Interviewer: The target is an ester cyclase from Burkholderiaceae: MEHLHEMPHSPQRRLIVDFYRAIAAHDIELLRTVVSRDWQYIPAISNDQFGPDQLIPAFKRLASGLRKMKIDLLDVLVSDDRVAVRASVSGTQIGPIIGVAATSKPIKFAVHAFHEVKNGKIMRTWHLEDWLSVLQQIGRTP

The starting nanobody, numbered sequentially along its chain, is: DVQLQASGGGSVQAGGSLRLSCVASQNIEYTLIAGWYRQVPGSQRERVALIFMGVIFRAGSVEGRFTISRDNAKNSIYLQMNNLKPEDSAVYYCRAALFGSYWGQGTQVTVSS

Here is the predicted structure of the unmutated complex.
């Protein structure tokens, strides 16, 4: 089950669930409705900030590279304007992932994120992916 | 530690070309962010051309003129700069990031009118 159980009525929780659902389903229209036009995506390793125009193609490429891509939300914790997420992403690598050509191997990796919500939209996302585990699963060591 | 060595800068007339090279001391094939930034004194470092999660970003001011490429066998990232303009004058820094974030030392590009 993509969700642990039926969720409480929290606008912030629903917004975040829709965000990850949109990514997994290649639903670009939904994705654009849940993020602010000023949305800033901040990879854990970088001070760079990416907006929707850079991130949406990147998510589309990722989703196209993982057959049967699934995002399981393991924890969604809401405090005021912040939402913390622990998730698991899985799929079969049928396209390039972080510079590695398709291996046809199944992969599963952890995602931890913090989201800032303002005016009913995701304004900022700090996102961490376990890329080391991905490399190990597809036979590449760093 | 990953060490990045940037080179290929120099002085050139407007309309000219330069090719910047960034050689890494270790394999950088598996990077989240790889590419080039530039900085003029007194300004913040700005993105010029990046590969982010397999998607190429180029600043609008260099669109059609600059091409980023990578040669994994040589642990290298390149920036081909064509039709250079005086406003392209800056120190150019390469970057590679996946588990850590590493910067080259910079290479000066000076474009004369």
């Amino acid at each position: 089950m993509e969700h642990l159980h039926e969720m409480p009525h929290s606008p912030q929780r629903r917004l975040i669930v829709d965000f990850y659902r949109a990514i997994a389903a290649h639903d670009i229209e939904l994705l654009r409705t849940v993020v602010s036009r000023d949305w800033q995506y901040i990879p854990a390793i970088s001070n760079d900030q990416f907006g929707p125009d850079q991130l949406i193609p990147a998510f589309k490429r990722l989703a196209s590279g993982l057959r049967k891509m699934k995002i399981d939300l393991l924890d969604v914790l809401v405090s005021d304007d912040r939402v913390a997420v622990r998730a698991s992403v899985s799929g079969t690598q049928i396209g390039p992932i972080i510079g590695v050509a398709a291996t046809s191997k199944p992969i599963k990796f952890a995602v931890h994120a913090f989201h800032e919500v303002k005016n009913g939209k995701i304004m900022r996302t700090w996102h961490l992916e376990d890329w080391l585990s991905v490399l190990q699963q597809i036979g590449r060591t760093p | 530690d990953v060490q990045l060595q940037a080179s290929g800068g120099g002085s050139v007339q407007a309309g000219g070309s330069l090719r910047l090279s960034c050689v890494a001391s270790q394999n950088i094939e598996y990077t989240l962010i790889a590419g080039w930034y530039r900085q003029v004194p007194g300004s913040q470092r700005e993105r010029v051309a990046l590969i982010f999660m397999g998607v190429i970003f180029r600043a609008g001011s260099v669109e059609g003129r600059f091409t980023i490429s990578r040669d994994n066998a040589k642990n290298s990232i390149y920036l081909q700069m064509n039709n250079l303009k005086p406003e392209d004058s800056a120190v150019y820094y390469c970057r590679a990031a996946l588990f850590g974030s590493y910067w080259g030392q910079g290479t000066q590009v000076t474009v004369s009118s």

Designer: Every structure and binding outcome here is predicted, not measured.

Interviewer: What does the first trial, A97M in the binder's CDR3, do?

Designer: Predicted binding is essentially unchanged, so the parent sequence stays. Ala97 only grazes the target's Ile45, while the longer methionine reaches Ser46 in the same loop. Losses elsewhere, including the hydrogen bond from binder Tyr30 to target Arg140, may offset that gain.

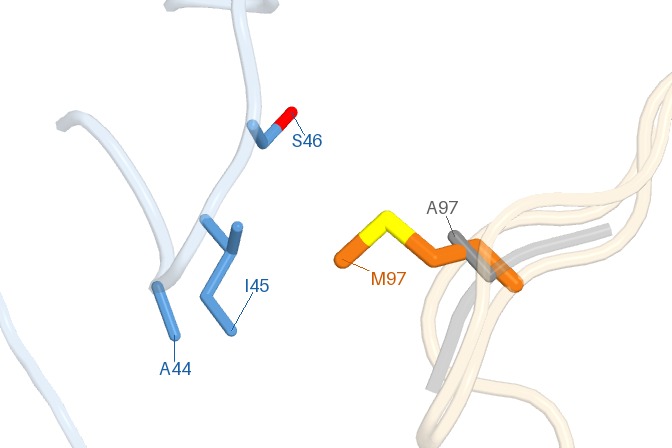
A97M beside target Ile45 and Ser46, with the old side chain gray, the new one orange and target residues blue. These views use one predicted model apiece and draw its polar contacts as dashes; the description keeps to bonds found in a majority of the models.

Interviewer: What about Y30D, F52M, V55I and R95K together?

Designer: They rank far worse and are dropped. In the parent sequence, Tyr30 lies against the target's Val100, Leu135 and Arg140, and Phe52 against its Tyr41, Phe50, Leu55 and Ala58. Removing both rings could be costly, but the variant has no reliable pose to explain the result.

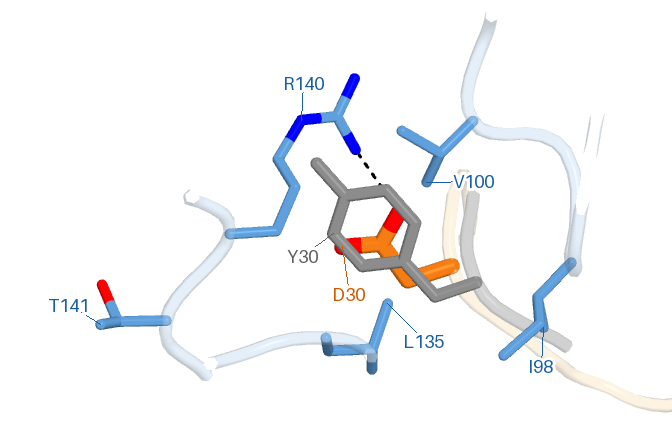
Y30D with target Val100, Leu135 and Arg140.

Interviewer: And F52V, R95S, F99Y and G100M?

Designer: Predicted binding is reduced, so none is kept. Val52 retains only the target's Phe50, and Tyr99 only its Pro142. Short, neutral Ser95 loses arginine's hydrogen bond to target Ser46 and salt bridge to Asp48, while Met100 adds little. Any of these losses could contribute.

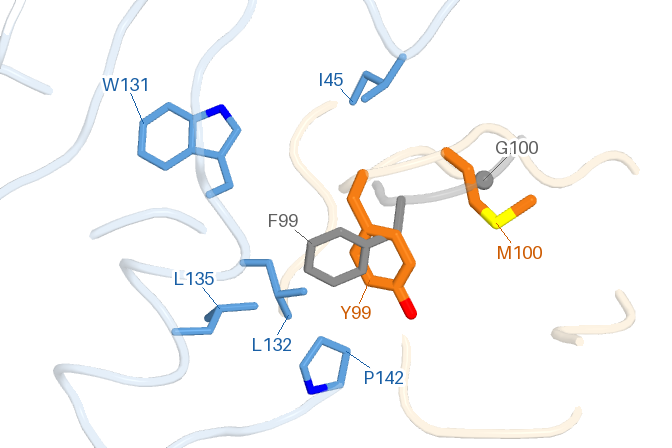
F99Y and G100M with target Ile45, Trp131 and Pro142.

Interviewer: How does F52Y fare with R95Y?

Designer: The pair ranks about the same and is not adopted. In CDR2, Tyr52 keeps the target's Phe50 and Leu55 and adds Pro43. Tyr95 trades arginine's bonds for a hydrogen bond to the backbone of target Ile45. The binder's framework Arg47 now pairs with target Asp48, perhaps covering for the lost charge.

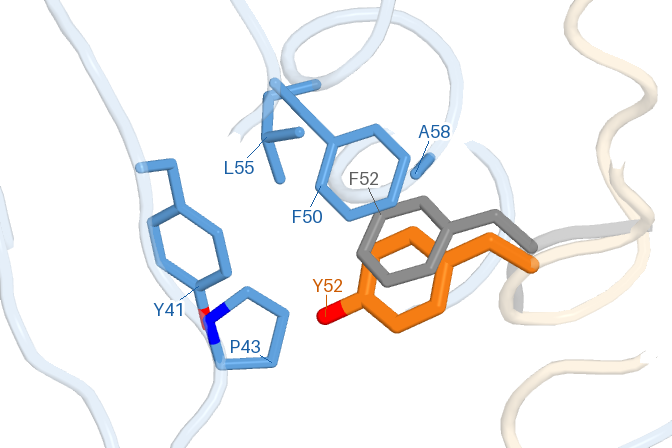
F52Y with target Pro43, Phe50 and Leu55.

Interviewer: What comes of Y30H with F57I?

Designer: This ranks better and becomes the parent sequence. In CDR1, His30 keeps tyrosine's neighbours and hydrogen-bonds to the backbone of target Arg140. In CDR2, Ile57 holds on to target Gln54 and adds a nonpolar contact with Phe50. The binder's Arg47 also gains bonds to target Asp48 and Gln54, and binder Met53 reaches target Trp131. Neither edit can be credited alone.

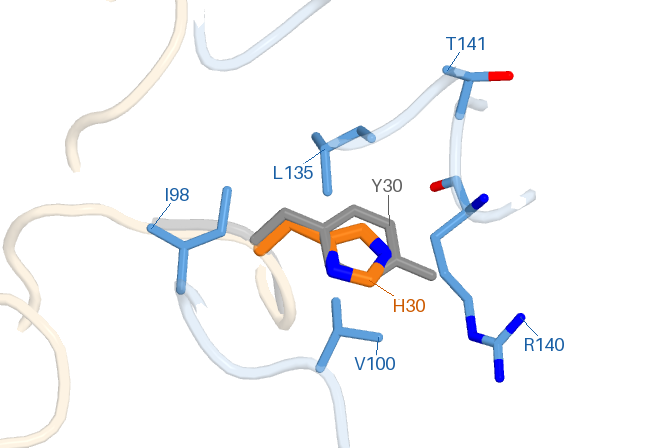
Y30H with target Val100, Leu135 and Arg140.

Interviewer: What does F52Y do by itself?

Designer: It leaves predicted binding about where it was and is not kept. Tyrosine preserves the ring's contacts with target Phe50, Leu55 and Ala58, and adds Pro43. The site seems to accommodate the hydroxyl without rewarding it.

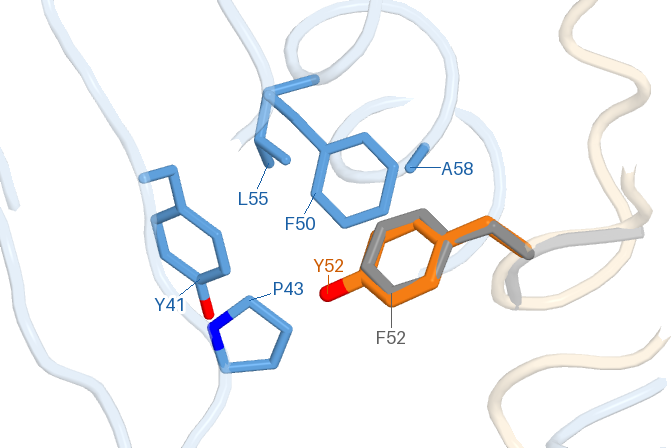
F52Y among target Pro43, Phe50, Leu55 and Ala58.

Interviewer: And with L32V alongside F52Y?

Designer: The ranking holds level, and the parent sequence stands. Leu32 in CDR1 touches the target's Ile45, whereas valine, though shorter, also meets its Trp131. Tyr52 exchanges target Ala58 for Pro43. These look like comparable ways to cover a nonpolar surface.

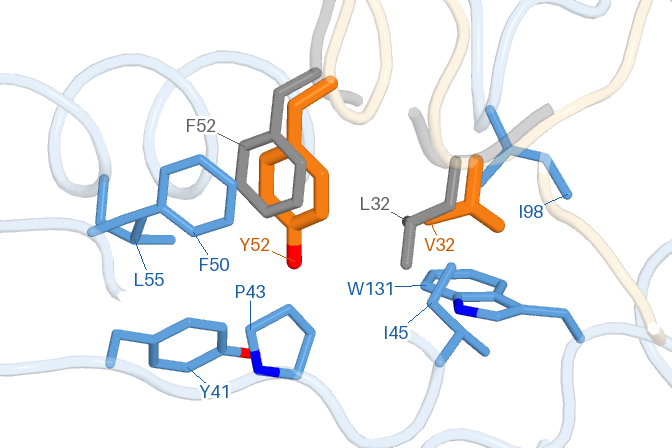
F52Y and L32V with target Pro43, Ile45, Phe50 and Trp131.

Interviewer: How about M53L in CDR2?

Designer: No real change in affinity is expected, so methionine stays. Both side chains rest against Ala58 and Trp131, on target helices. Similar in size and hydrophobicity, they appear interchangeable in this parent sequence.

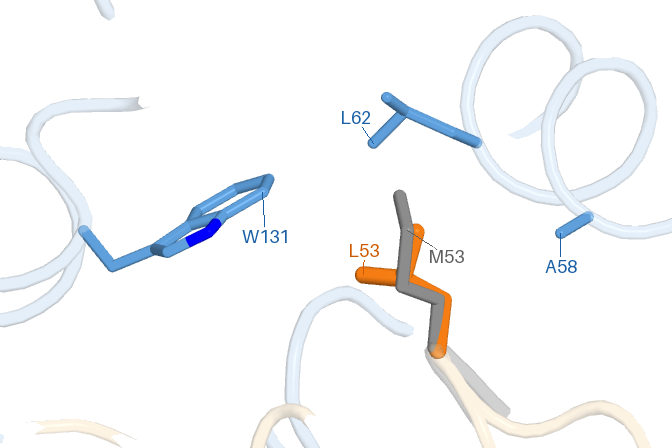
M53L with target Ala58, Leu62 and Trp131.

Interviewer: What happens with F52I, I57L, L98W and F99T?

Designer: Predicted binding is sharply reduced, and the set is discarded. It removes the Phe52 ring from the target's Phe50 and the Phe99 ring from its helical Trp131, Leu132 and Leu135. Small, polar threonine may suit that greasy patch poorly, but the new contacts cannot be modelled with confidence.

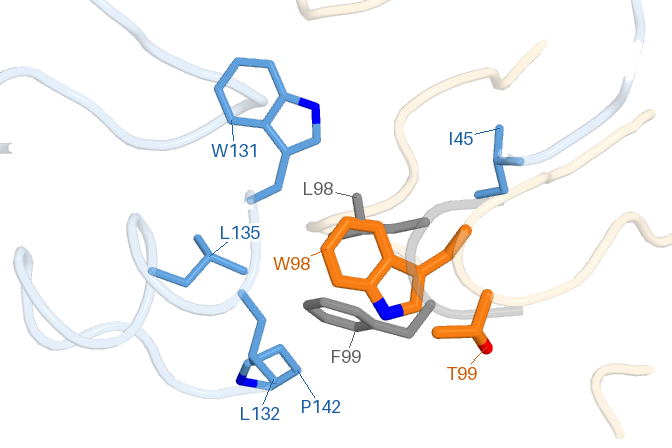
L98W and F99T with target Trp131, Leu132 and Leu135.

Interviewer: And the combination of E29T, T31S, F52H and F99V?

Designer: It ranks worse and is set aside. Binder positions 29 and 31 hardly engage the target before or after. The more polar His52 keeps target Phe50 but loses Leu55 and Ala58, and Val99 loses the whole patch around target Trp131. Reduced hydrophobic coverage is a plausible cause.

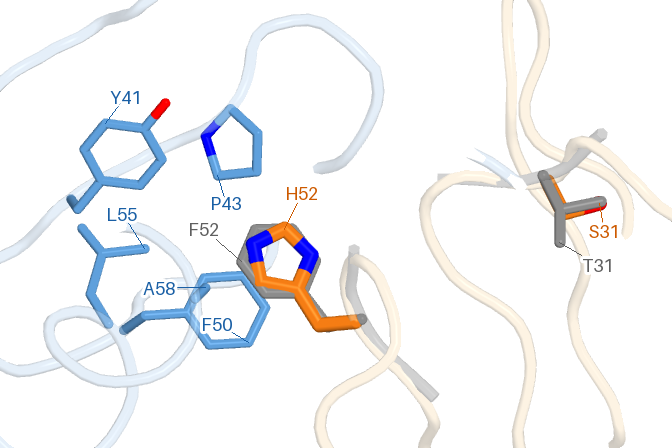
F52H and T31S with target Phe50, Leu55 and Ala58.

Interviewer: What does L32V do alone?

Designer: Predicted binding is about the same, so it is not taken up. Valine keeps target Ile45 and adds Trp131, while binder Val55 loses touch with target Arg61. A new contact need not mean a net gain.

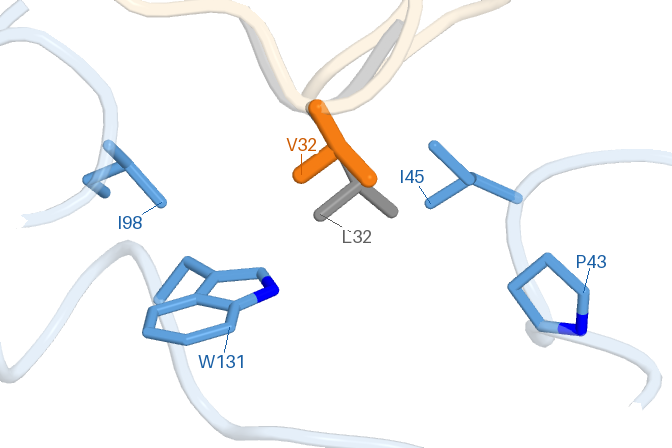
L32V with target Ile45 and Trp131.

Interviewer: What if L32V, F52Y, M53L and L98F come together?

Designer: They are expected to enhance affinity, and all enter the parent sequence. Val32 adds target Trp131, Tyr52 swaps target Leu55 for Pro43, and Leu53 keeps methionine's partners. Phe98 contacts the target's Pro142 instead of Trp131, while nearby binder Arg95 and Ala97 settle against target Ser46 and Ile45. The first three edits are neutral singly, but L98F is not isolated, so the gain could come from it or from the combination.

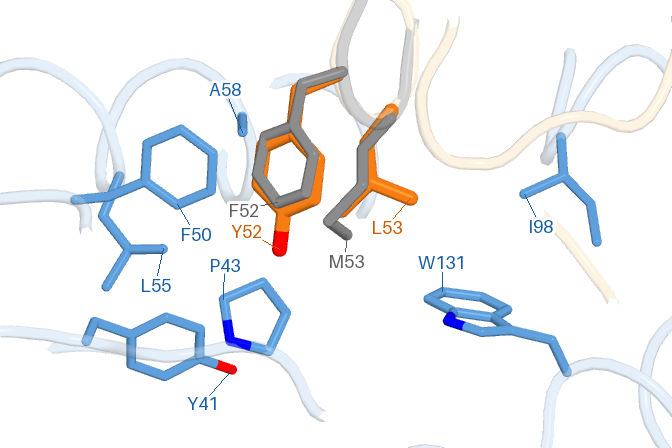
F52Y and M53L with target Pro43, Phe50, Ala58 and Trp131.

Interviewer: How does R95K do on its own, in CDR3?

Designer: Predicted binding is improved, and lysine is carried forward. It keeps the salt bridge to target Asp48 and gives up contact with Ser46. The binder's Ile33 and Ser101 now engage target Ile45, and binder Leu53 reaches target Phe59. Perhaps the slimmer cation lets the surfaces fit better. This edit was also in an earlier set that ranked far worse, so a group's result need not apply to each member.

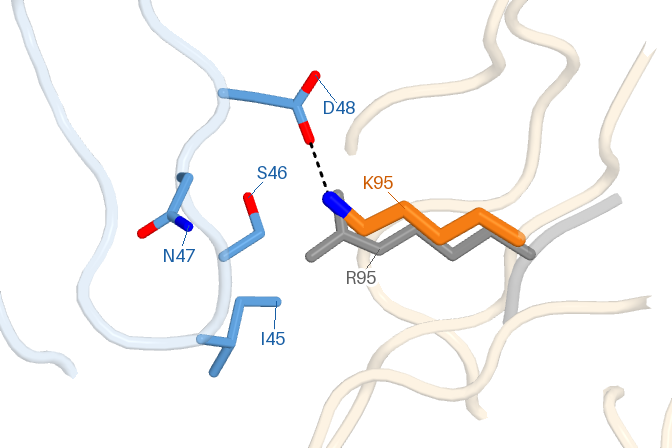
R95K with target Ile45, Ser46 and Asp48.

Interviewer: What about H30F, I33V, Y52I and F98G?

Designer: That set ranks far worse and is rejected. Phenylalanine cannot make His30's hydrogen bond to the backbone of target Ile98. The edits at binder positions 33 and 52 shrink side chains that touch target Phe50, and glycine may loosen CDR3. Without a dependable pose, these explanations remain conjecture.

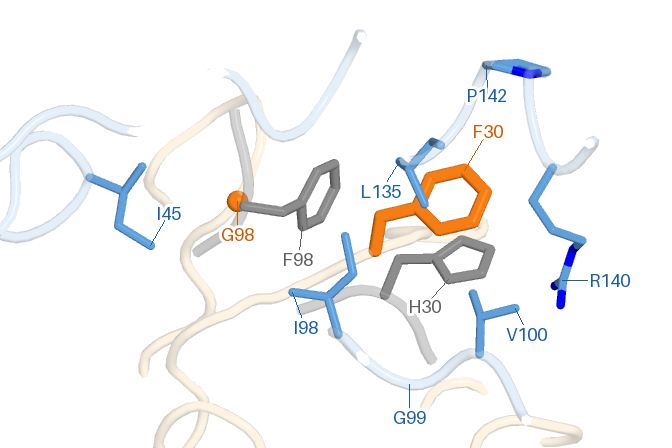
H30F and F98G with target Ile45, Ile98 and Leu135.

Interviewer: And L53T with F99I?

Designer: The pair is expected to reduce affinity greatly, so neither stays. Leu53 spans the target's Ala58, Phe59 and Trp131, whereas threonine only brushes its Ala58 and Arg61. Ile99 keeps phenylalanine's contact with target Leu132. That points toward lost hydrophobic bulk at position 53, though F99I may share the blame.

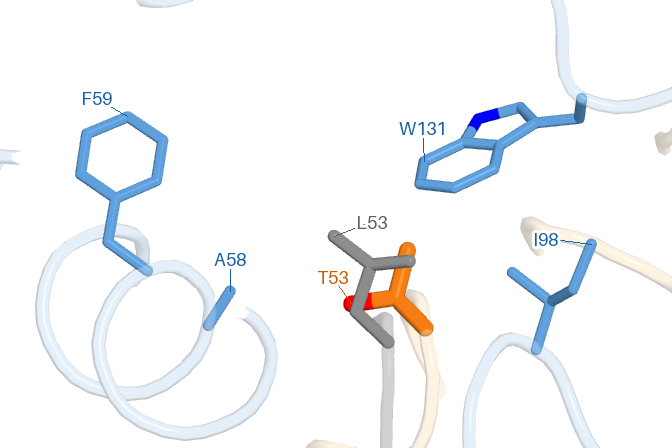
L53T with target Ala58, Phe59 and Trp131.

Interviewer: What is the effect of I57Y?

Designer: It ranks worse, and isoleucine remains. Tyrosine keeps target Gln54 but loses Phe50, which also slips away from the binder's Arg47. The original Phe57 likewise touched only Gln54, suggesting that a compact, branched side chain fits beside target Phe50 better than a ring.

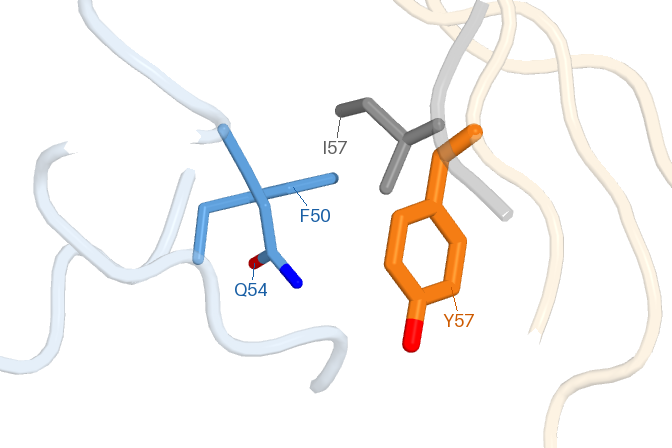
I57Y with target Phe50 and Gln54.

Interviewer: And L53M, restoring methionine?

Designer: Predicted binding is reduced, so leucine is retained. Methionine keeps target Trp131 and finds Ile98, but leaves Ala58 and Phe59. The two residues tied earlier, when leucine did not reach Phe59, so its advantage probably depends on the surrounding edits.

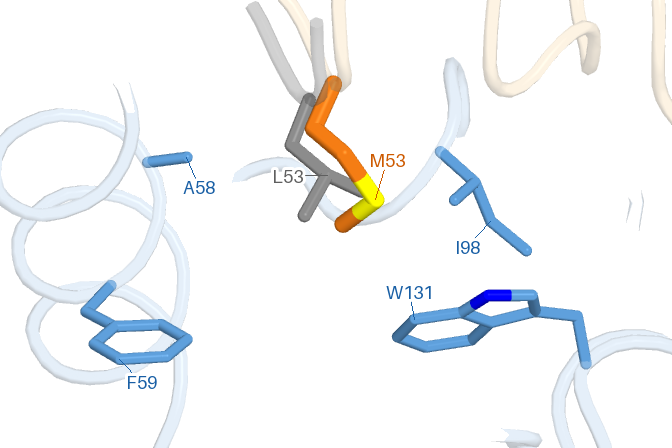
L53M with target Ala58, Phe59, Ile98 and Trp131.

Interviewer: Which design is best overall?

Designer: The one carrying Y30H, L32V, F52Y, M53L, F57I, R95K and L98F. It ranks far better than the start, and its interface is predicted with confidence: DVQLQASGGGSVQAGGSLRLSCVASQNIEHTVIAGWYRQVPGSQRERVALIYLGVIIRAGSVEGRFTISRDNAKNSIYLQMNNLKPEDSAVYYCKAAFFGSYWGQGTQVTVSS

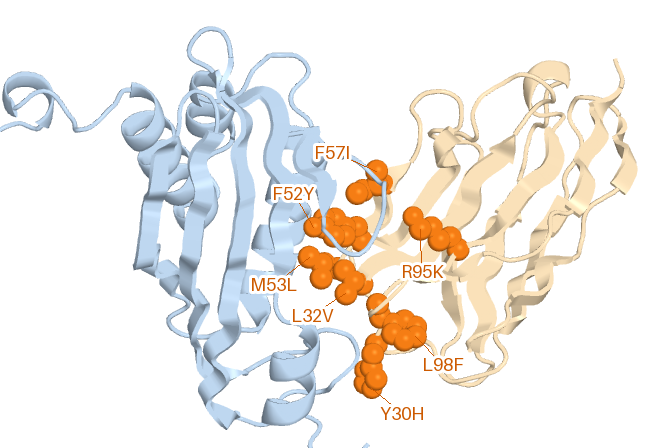
The whole final complex, with the target pale blue, the binder pale orange and side chains that differ from the start as orange spheres.

Interviewer: What does this target want from a binder?

Designer: The predictions favor nonpolar coverage of the target's Phe50 and the helix that follows it. On the binder, that means phenylalanine or tyrosine at 52, isoleucine at 57, and leucine at 53, bridging target Ala58, Phe59 and Trp131. Binder Gly54 and Val55 hold the target's Arg61, though neither is varied alone.

At the target's loop from Ile45 to Asp48, they favor lysine over arginine at binder position 95, paired with the aspartate. The binder's Val32, Ile33 and Ala97 cover Ile45, and its framework Tyr37 and Arg47 supply hydrogen bonds nearby. Binder His30 bonds to the backbone of target Ile98, and binder Phe99 covers target Leu132.

The predictions disfavor tyrosine at 57 and, in the final setting, methionine at 53. Designs with threonine at 53, any replacement tried for Phe99, or a residue other than phenylalanine or tyrosine at 52 also rank worse, but those edits always come with others, so the warnings are less certain.